# Antibody Fv designs against the Candida albicans Orc1 BAH domain

The starting design was an antibody Fv that sat with both chains against its target, the BAH domain of Candida albicans origin recognition complex subunit 1. All structures and binding outcomes here were computed, with no affinity measurements behind them.

Target sequence: EEFKVGDTIEITQGKGPEDPTTEYGLITEIKFGNSEFIEVIVDWFIRSSEIVGMPNDFFADNELLLTPFRSEVKFIDFIRPINVLSESQFADVVIDESNSHSTFLVKRATDNEGNFSDIFD

Starting design: VH: QVQLVQSGAEVKKPGASVKVSCKASGYSHYRYLIHWVRQAPGQGLEWMGYIDPEDGETKYNEKFKGKATMTSDTSASTAYMELSSLRSDDTAVYYCARSLPGPPRTMSYWGQGTTVTVSS VL: DIVMTQSPSTLSASVGDRVTITCKASQSVSSKLAWYQQKPGKAPKLLISDAKFLKSGVPSRFSGSGSGTEFTLTISSLQPDDFATYFCQQFYDYPQTFGQGTKLEIK

Structure prediction before any mutation:
Amino acid sequence: EEFKVGDTIEITQGKGPEDPTTEYGLITEIKFGNSEFIEVIVDWFIRSSEIVGMPNDFFADNELLLTPFRSEVKFIDFIRPINVLSESQFADVVIDESNSHSTFLVKRATDNEGNFSDIFD
Amino acid sequence: QVQLVQSGAEVKKPGASVKVSCKASGYSHYRYLIHWVRQAPGQGLEWMGYIDPEDGETKYNEKFKGKATMTSDTSASTAYMELSSLRSDDTAVYYCARSLPGPPRTMSYWGQGTTVTVSS
Amino acid sequence: DIVMTQSPSTLSASVGDRVTITCKASQSVSSKLAWYQQKPGKAPKLLISDAKFLKSGVPSRFSGSGSGTEFTLTISSLQPDDFATYFCQQFYDYPQTFGQGTKLEIK
């Protein structure tokens, strides 16, 4: 299975009884160390539910935000690619049950405090 | 900039209780958890648990169940921790700290600490 | 509970020295390890998240490495402001746990 810098991936964080779920990341570095270890660095997206203080309906249901937070993740924890669309790309796509769990709009990035700004195509 | 401001130092007798507050000030849109961490004099750090102020969910270190009760008042942007049946070995500095519920879940901002002294 | 063991407990060094602090976990914590700096009378301060990622504003002389059970914090050229106690902390499983601390003293 081939992955490259710039791919967007669903990654298991499957551990701990509180949050065994998956998270979404943007691959920013892939380094080959010793032959059996690959270092993959991701910038995390967050779900819009991680942002508070906005009116109801401020975010689209399938909206993620790009954060400045980064982690090293293991290749074995990758679940599947996701489809991250800019605002202009999202306008050209019909969201239905076949793609709603794997297709996301990202039009904003956050800072360390959760302030956000637009990402322009 | 996010800051956590805790209530002032307390001196208590054995058997009493104390309630420490932790007020968030500054601007942040992130939903996050408030952790409580204690540090006995000359000792290391010990995680006591967290509360999610958005829904009131708590997680306690088993060692502190029955000793500590964590609550929050979202309208006041304030978390509380009450310690009951105080003993001399509860003498410590108690910190609150904030983390995100999702990755990374590190404690990025800390209160200044509240010294609780329990003596007869 | 996952036990975090730091070494050394105390480290004496001079300004300009390269220093290394080690943290061992009793079981794998993957990369879910943070490093904190604490000065006397002050709250801990996050330096590094996820083993190697510096928090914004932390000087680049600090670096972290490791995964699984062994982790290191390195200060490449010690400055007077680095004089403090350092803690590692795992956040892989509950209860979250800290190492016992390493006191970095000026020689």
């Amino acid at each position: 299975e081939e992955f490259k810098v710039g791919d967007t991936i669903e990654i298991t964080q499957g551990k701990g009884p509180e949050d065994p779920t998956t998270e979404y990341g943007l691959i920013t570095e892939i380094k080959f160390g010793n032959s059996e270890f690959i270092e993959v660095i991701v910038d995390w997206f967050i779900r819009s539910s991680e942002i508070v203080g906005m009116p109801n309906d401020f975010f689209a249901d399938n909206e993620l935000l790009l954060t400045p937070f980064r982690s090293e993740v293991k290749f074995i924890d990758f679940i599947r690619p996701i489809n991250v669309l800019s605002e202009s790309q999202f306008a050209d796509v019909v969201i239905d049950e076949s793609n709603s769990h794997s297709t996301f709009l990202v039009k904003r990035a956050t800072d360390n405090e959760g302030n956000f700004s637009d990402i322009f195509d | 900039q996010v800051q956590l401001v805790q209530s002032g130092a307390e001196v208590k007798k054995p058997g009493a209780s104390v309630k420490v507050s932790c007020k968030a000030s500054g601007y942040s849109h992130y939903r996050y958890l408030i952790h409580w961490v204690r540090q006995a004099p000359g000792q290391g750090l010990e995680w006591m648990g967290y509360i999610d102020p958005e829904d009131g969910e708590t997680k306690y270190n088993e060692k502190f169940k029955g000793k500590a009760t964590m609550t929050s008042d979202t309208s006041a942007s304030t978390a509380y921790m009450e310690l009951s049946s105080l003993r001399s070995d509860d003498t410590a500095v108690y910190y609150c700290a904030r983390s995100l519920p999702g990755p990374p879940r590190t404690m990025s901002y800390w209160g200044q600490g509240t010294t609780v002294t329990v003596s007869s | 509970d996952i036990v975090m063991t730091q070494s050394p407990s105390t480290l004496s060094a001079s300004v300009g020295d390269r220093v290394t602090i080690t943290c061992k976990a009793s079981q794998s914590v993957s990369s879910k390890l943070a490093w904190y700096q604490q000065k006397p009378g002050k709250a801990p301060k996050l330096l590094i998240s996820d083993a190697k990622f510096l928090k914004s504003g932390v000087p680049s002389r600090f670096s972290g490495s490791g995964s699984g059970t062994e982790f290191t914090l390195t200060i490449s050229s010690l400055q007077p402001d680095d004089f403090a106690t350092y803690f590692c902390q795992q956040f892989y499983d509950y209860p979250q746990t800290f190492g016992q601390g390493t006191k970095l003293e000026i020689k």

Numbering is sequential along each chain. CDR-H1 lay between target residues E50–V52 and T110–G114, while CDR-H3 reached target E23, W44 and F69. CDR-L2 covered the target's R70–E72 strand, and CDR-L3 touched target K15.

Design 1. Heavy-chain H29N with light-chain K55E was predicted to improve binding. The asparagine kept the backbone-to-backbone hydrogen bonds with target V52 and E113, and exchanged histidine's side-chain bond to the V52 backbone for bonds to target N115 and the G114 backbone. Light-chain position 55 made no stable contact either way, so the small amide seemed the likelier contributor, though it was not tested alone. Both replacements entered the baseline.

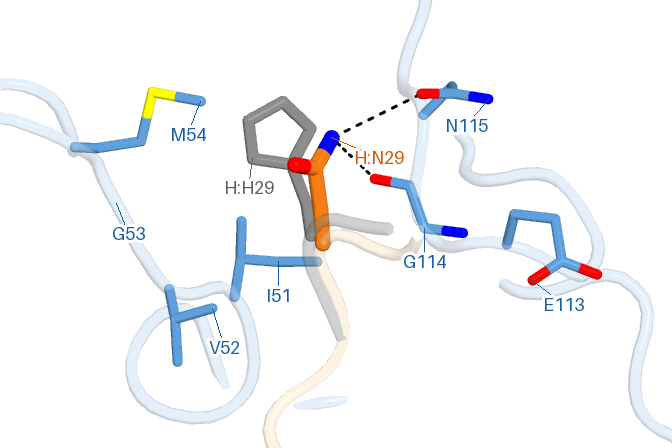
Heavy-chain H29N, with the old side chain in gray, the new in orange, and target residues including V52, G114 and N115 in blue. Only one of the repeated predictions is pictured each time, with dashes for its possible hydrogen bonds; the discussion ignores those that don't recur across predictions.

Design 2. Heavy-chain L100Y with light-chain S31Y and Y92T was computed to be unfavorable. Heavy-chain Y100 stayed against target F69 and bonded to the N112 backbone. Light-chain Y31 reached target Q13 and S71–V73, while light-chain T92 traded packing on target G14 for a backbone bond to K15. Despite these additions, the heavy chain lost packing against target T110 and V52, perhaps because the larger rings shifted the Fv.

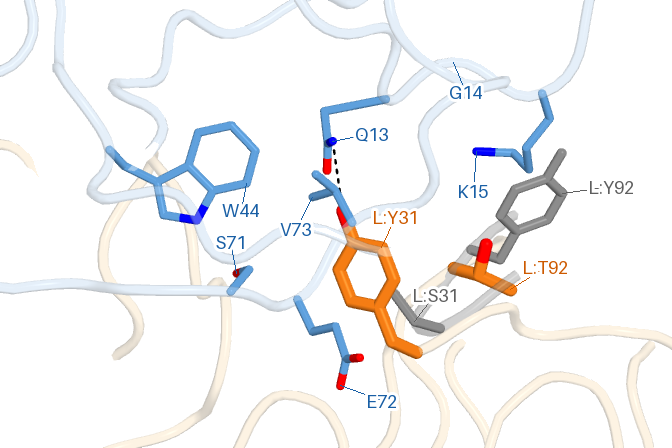
Light-chain S31Y and Y92T near target Q13, K15, S71 and E72.

Design 3. The modelled interface deteriorated with heavy-chain R31H and light-chain Y92K. The histidine preserved arginine's contacts with target E50 and V52, and the lysine engaged target K15 instead of G14. The contacts did not clearly explain the result, although removing a positive charge near E50 and adding one beside K15 could both have been costly.

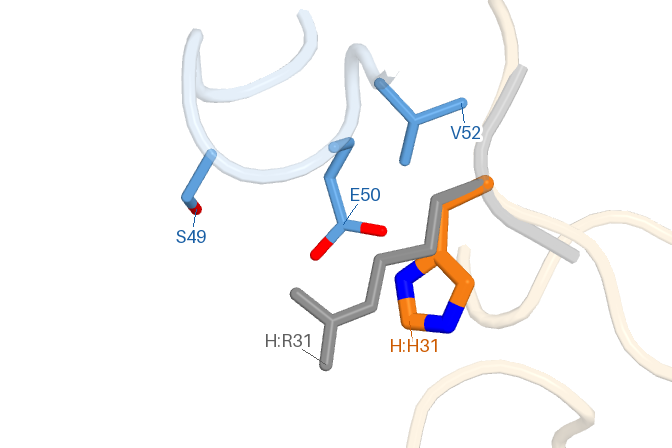
Heavy-chain R31H beside target S49, E50 and V52.

Design 4. Heavy-chain Y30F and G102A were predicted to be tolerated, leaving the baseline in place. Phenylalanine kept the ring's broad packing, including against target I46, I51 and F69, but lost the hydrogen bonds to target T110 and D111. The alanine only grazed target I46. The tyrosine hydroxyl thus appeared dispensable, though a new salt bridge from heavy-chain R98 to target E113 may have compensated.

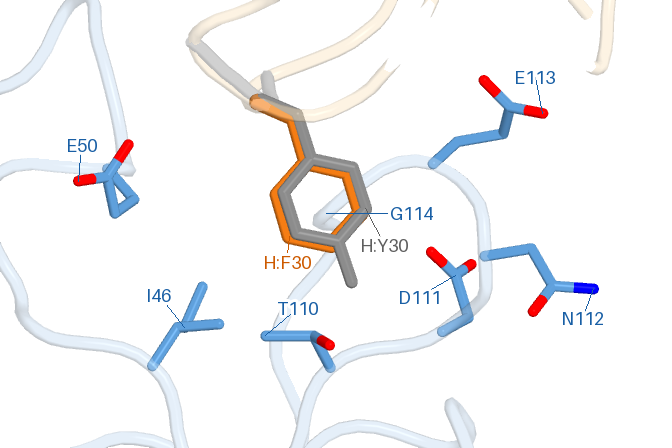
Heavy-chain Y30F among target I46, T110, D111 and E113.

Design 5. Heavy-chain N29H, Y50K and G102N were computed to be neutral together and were not kept. The histidine again bonded to the target V52 backbone in place of G114 and N115. Heavy-chain N102 rested against target E23 and E50, and heavy-chain K50 had no lasting contact. The added CDR-H3 packing may have offset the reversal in CDR-H1.

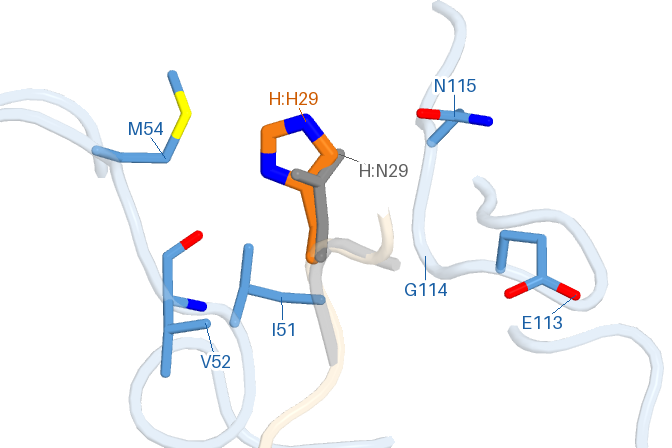
Heavy-chain N29H near target V52, G114 and N115.

Design 6. Heavy-chain N29F with G102A was predicted to be severely damaging. The Fv could no longer be placed reliably on the target, so no new contacts could be assigned. Since G102A had been tolerated in design 4, suspicion fell on the phenylalanine, whose bulky ring could not reproduce asparagine's hydrogen bonds to target G114 and N115.

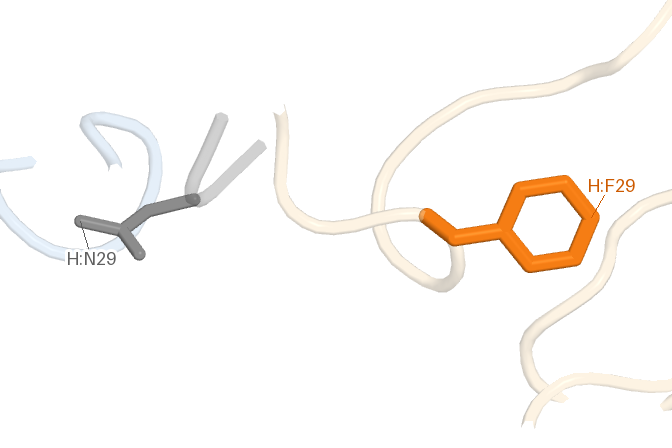
Heavy-chain N29F, with the old binder laid onto the new pose and no target residue close enough to draw.

Design 7. Heavy-chain N29L and light-chain Y94S were predicted to impair binding. The leucine packed against target I51, T110, G114 and F116, but of asparagine's hydrogen bonds only the backbone link to target V52 survived. Neighboring heavy-chain S28 and Y30 also lost contacts with target E113, whereas light-chain position 94 remained peripheral. Nonpolar packing apparently made a poor substitute for the polar network along this loop.

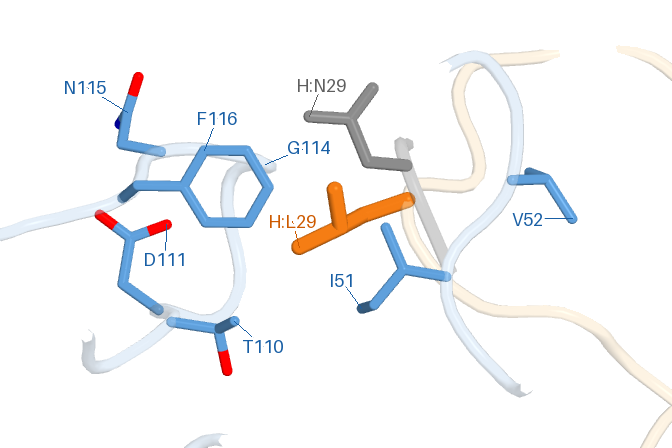
Heavy-chain N29L among target I51, T110, G114 and F116.

Design 8. With heavy-chain N29Y and T106G, the modelled interface deteriorated sharply. The Fv adopted a different pose, in which the tyrosine held none of asparagine's contacts. Heavy-chain position 106 had no stable contact before or after. Together with design 6, this suggested that a six-membered ring did not fit between target V52 and G114.

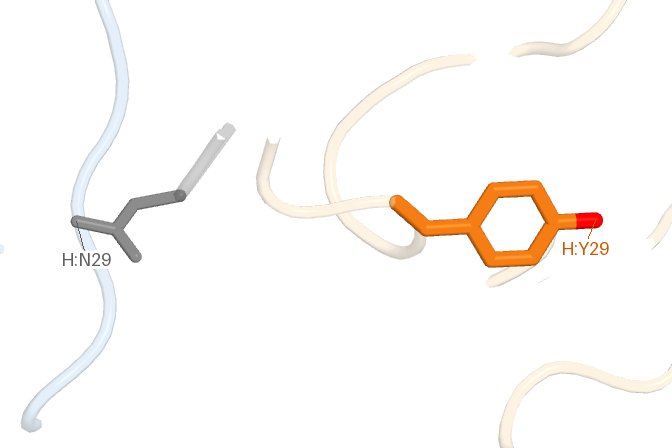
Heavy-chain N29Y, with the old binder overlaid on the new pose and no target residue within drawing range.

Design 9. Heavy-chain Y27N and R105Y left predicted binding about the same and were not adopted. The arginine had formed a salt bridge with target E23 but sat near the like charge of target K15. Tyrosine instead hydrogen-bonded to E23 and lay against target Q13 and P17, plausibly giving up attraction and repulsion together. Heavy-chain position 27 stayed marginal.

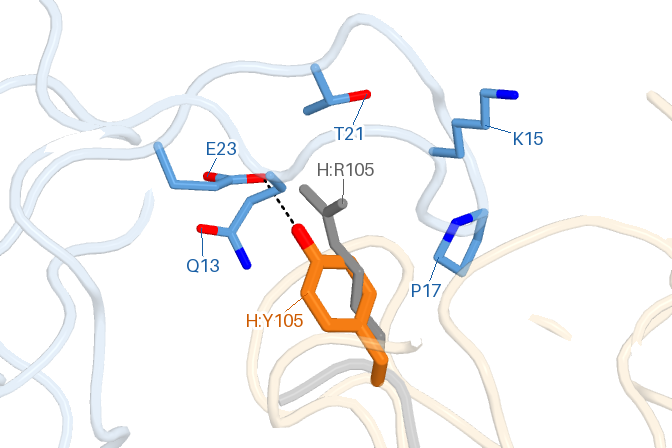
Heavy-chain R105Y near target Q13, K15, P17 and E23.

Design 10. Heavy-chain Y30I, P53F and G102S were predicted to be advantageous. Isoleucine covered less than tyrosine had, retaining only target I51, E113 and G114. The phenylalanine made no stable contact, and the serine just brushed target E23 and I46. Elsewhere, heavy-chain V2 and R98 gained hydrogen bonds to target E113 and N112, respectively. A smaller side chain may have let that target loop settle against the heavy chain, but no replacement was isolated. All three joined the baseline.

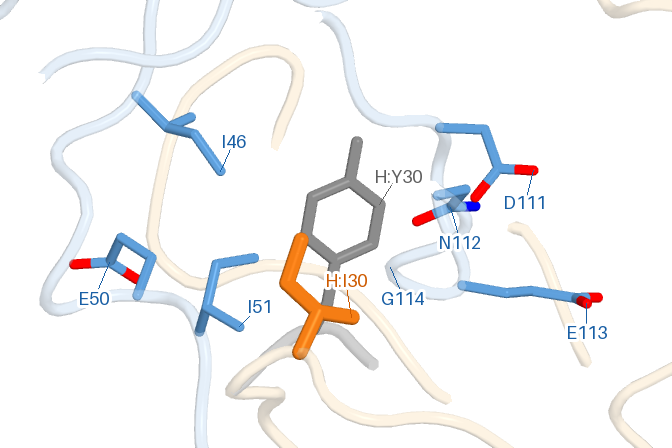
Heavy-chain Y30I beside target I51, E113 and G114.

Design 11. Heavy-chain P101K and S102R with light-chain Y94L were computed to be slightly unfavorable. Both new positive side chains only skimmed target E50, forming no salt bridge, and the leucine lost tyrosine's packing on target K15. Heavy-chain S28 and N29 also lost their bonds to target E113, which may account for the small decline.

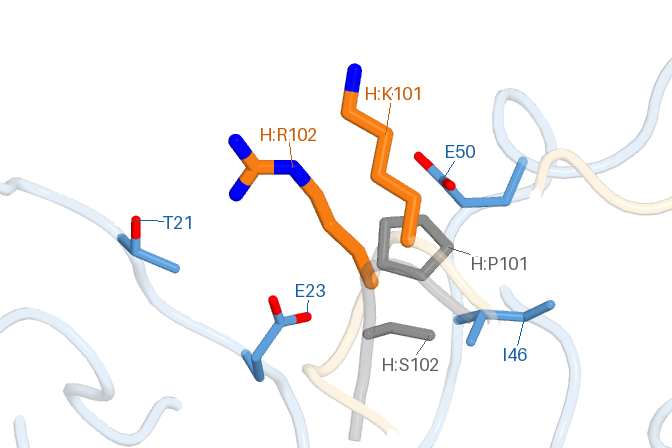
Heavy-chain S102R and P101K near target T21, E23, I46 and E50.

Design 12. Heavy-chain L100H with light-chain S31H was predicted to impair binding greatly. Heavy-chain H100 still touched target F69 but no longer N112. Light-chain H31 kept serine's bond to the target E72 backbone and added packing on E72 and K74. The CDR-H1 bonds to target E113 were lost, but that had also happened in design 11, so the contacts did not explain the size of the drop.

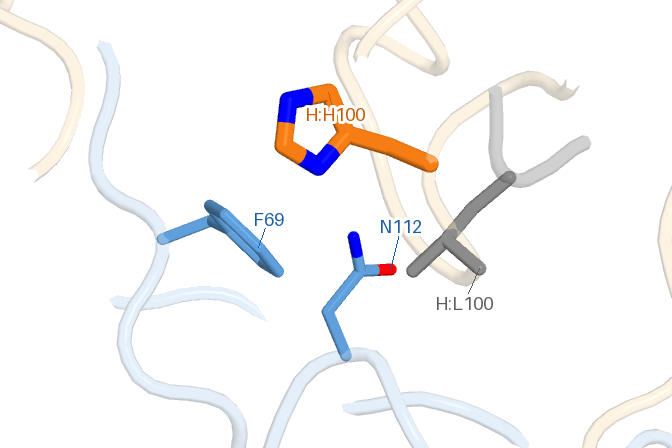
Heavy-chain L100H beside target F69 and N112.

Design 13. Heavy-chain D52E, E54Q and E57D were predicted to be tolerated, and the baseline stood. The glutamine lay against target V52 as glutamate had, consistent with a nonpolar contact that needed no charge. The other two positions stayed off the interface. Heavy-chain N29 lost contacts with target E113 and G114, perhaps balanced by gains at heavy-chain R31 and Y109.

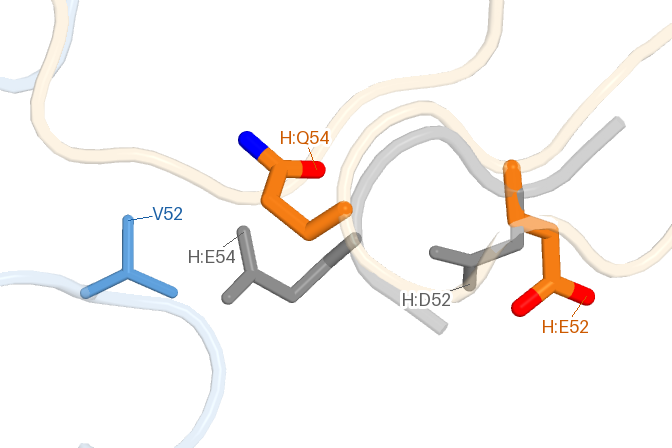
Heavy-chain E54Q and D52E with target V52.

Design 14. The modelled interface improved with heavy-chain D55S and T106G, and both were kept. Neither position had a stable target contact before or after, so the effect was presumably indirect. Heavy-chain S102 gained a hydrogen bond to target E23 and packing on E50, while heavy-chain P103 left target E23 and met F69. Glycine may have freed CDR-H3 to adjust, and removing aspartate may have suited this acidic surface. The result also pointed to N29Y as the likelier problem in design 8.

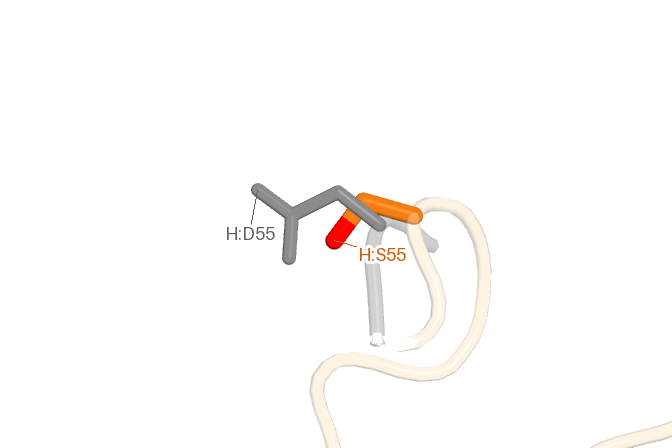
Heavy-chain D55S, with no target residue near enough to draw.

Design 14 was the best overall, with a confidently modelled interface and predicted binding far better than at the start. It carried heavy-chain H29N, Y30I, P53F, D55S, G102S and T106G, plus light-chain K55E.

Final design: VH: QVQLVQSGAEVKKPGASVKVSCKASGYSNIRYLIHWVRQAPGQGLEWMGYIDFESGETKYNEKFKGKATMTSDTSASTAYMELSSLRSDDTAVYYCARSLPSPPRGMSYWGQGTTVTVSS VL: DIVMTQSPSTLSASVGDRVTITCKASQSVSSKLAWYQQKPGKAPKLLISDAKFLESGVPSRFSGSGSGTEFTLTISSLQPDDFATYFCQQFYDYPQTFGQGTKLEIK

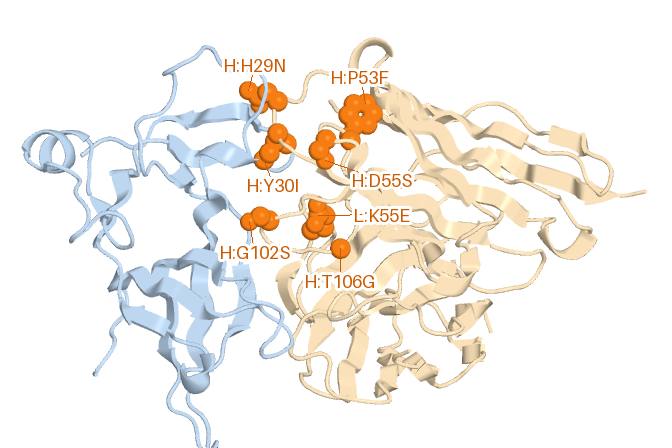
The final complex, with the target in pale blue, the binder in pale orange and side chains differing from the start as orange spheres.

For this target, the predictions favored heavy-chain residues 28–31 hydrogen-bonded to the backbone of target E50, V52 and E113. Heavy-chain position 29 suited a compact polar residue, asparagine or possibly histidine, and position 30 a hydrophobic one, with no need for a ring. In CDR-H3, the favored combination placed leucine 100 and proline 103 against target F69 and serine 102 by target E23, with glycine at 106. Light-chain D50, K52 and F53, never varied, supplied a hydrogen bond, a salt bridge and aromatic packing along target R70–E72.

The predictions argued most consistently against leucine, phenylalanine or tyrosine at heavy-chain 29. They also disfavored polar rings placed together at heavy-chain 100 and light-chain 31, and both designs that replaced light-chain Y92. Because every design combined replacements, these preferences for single positions remain inferences.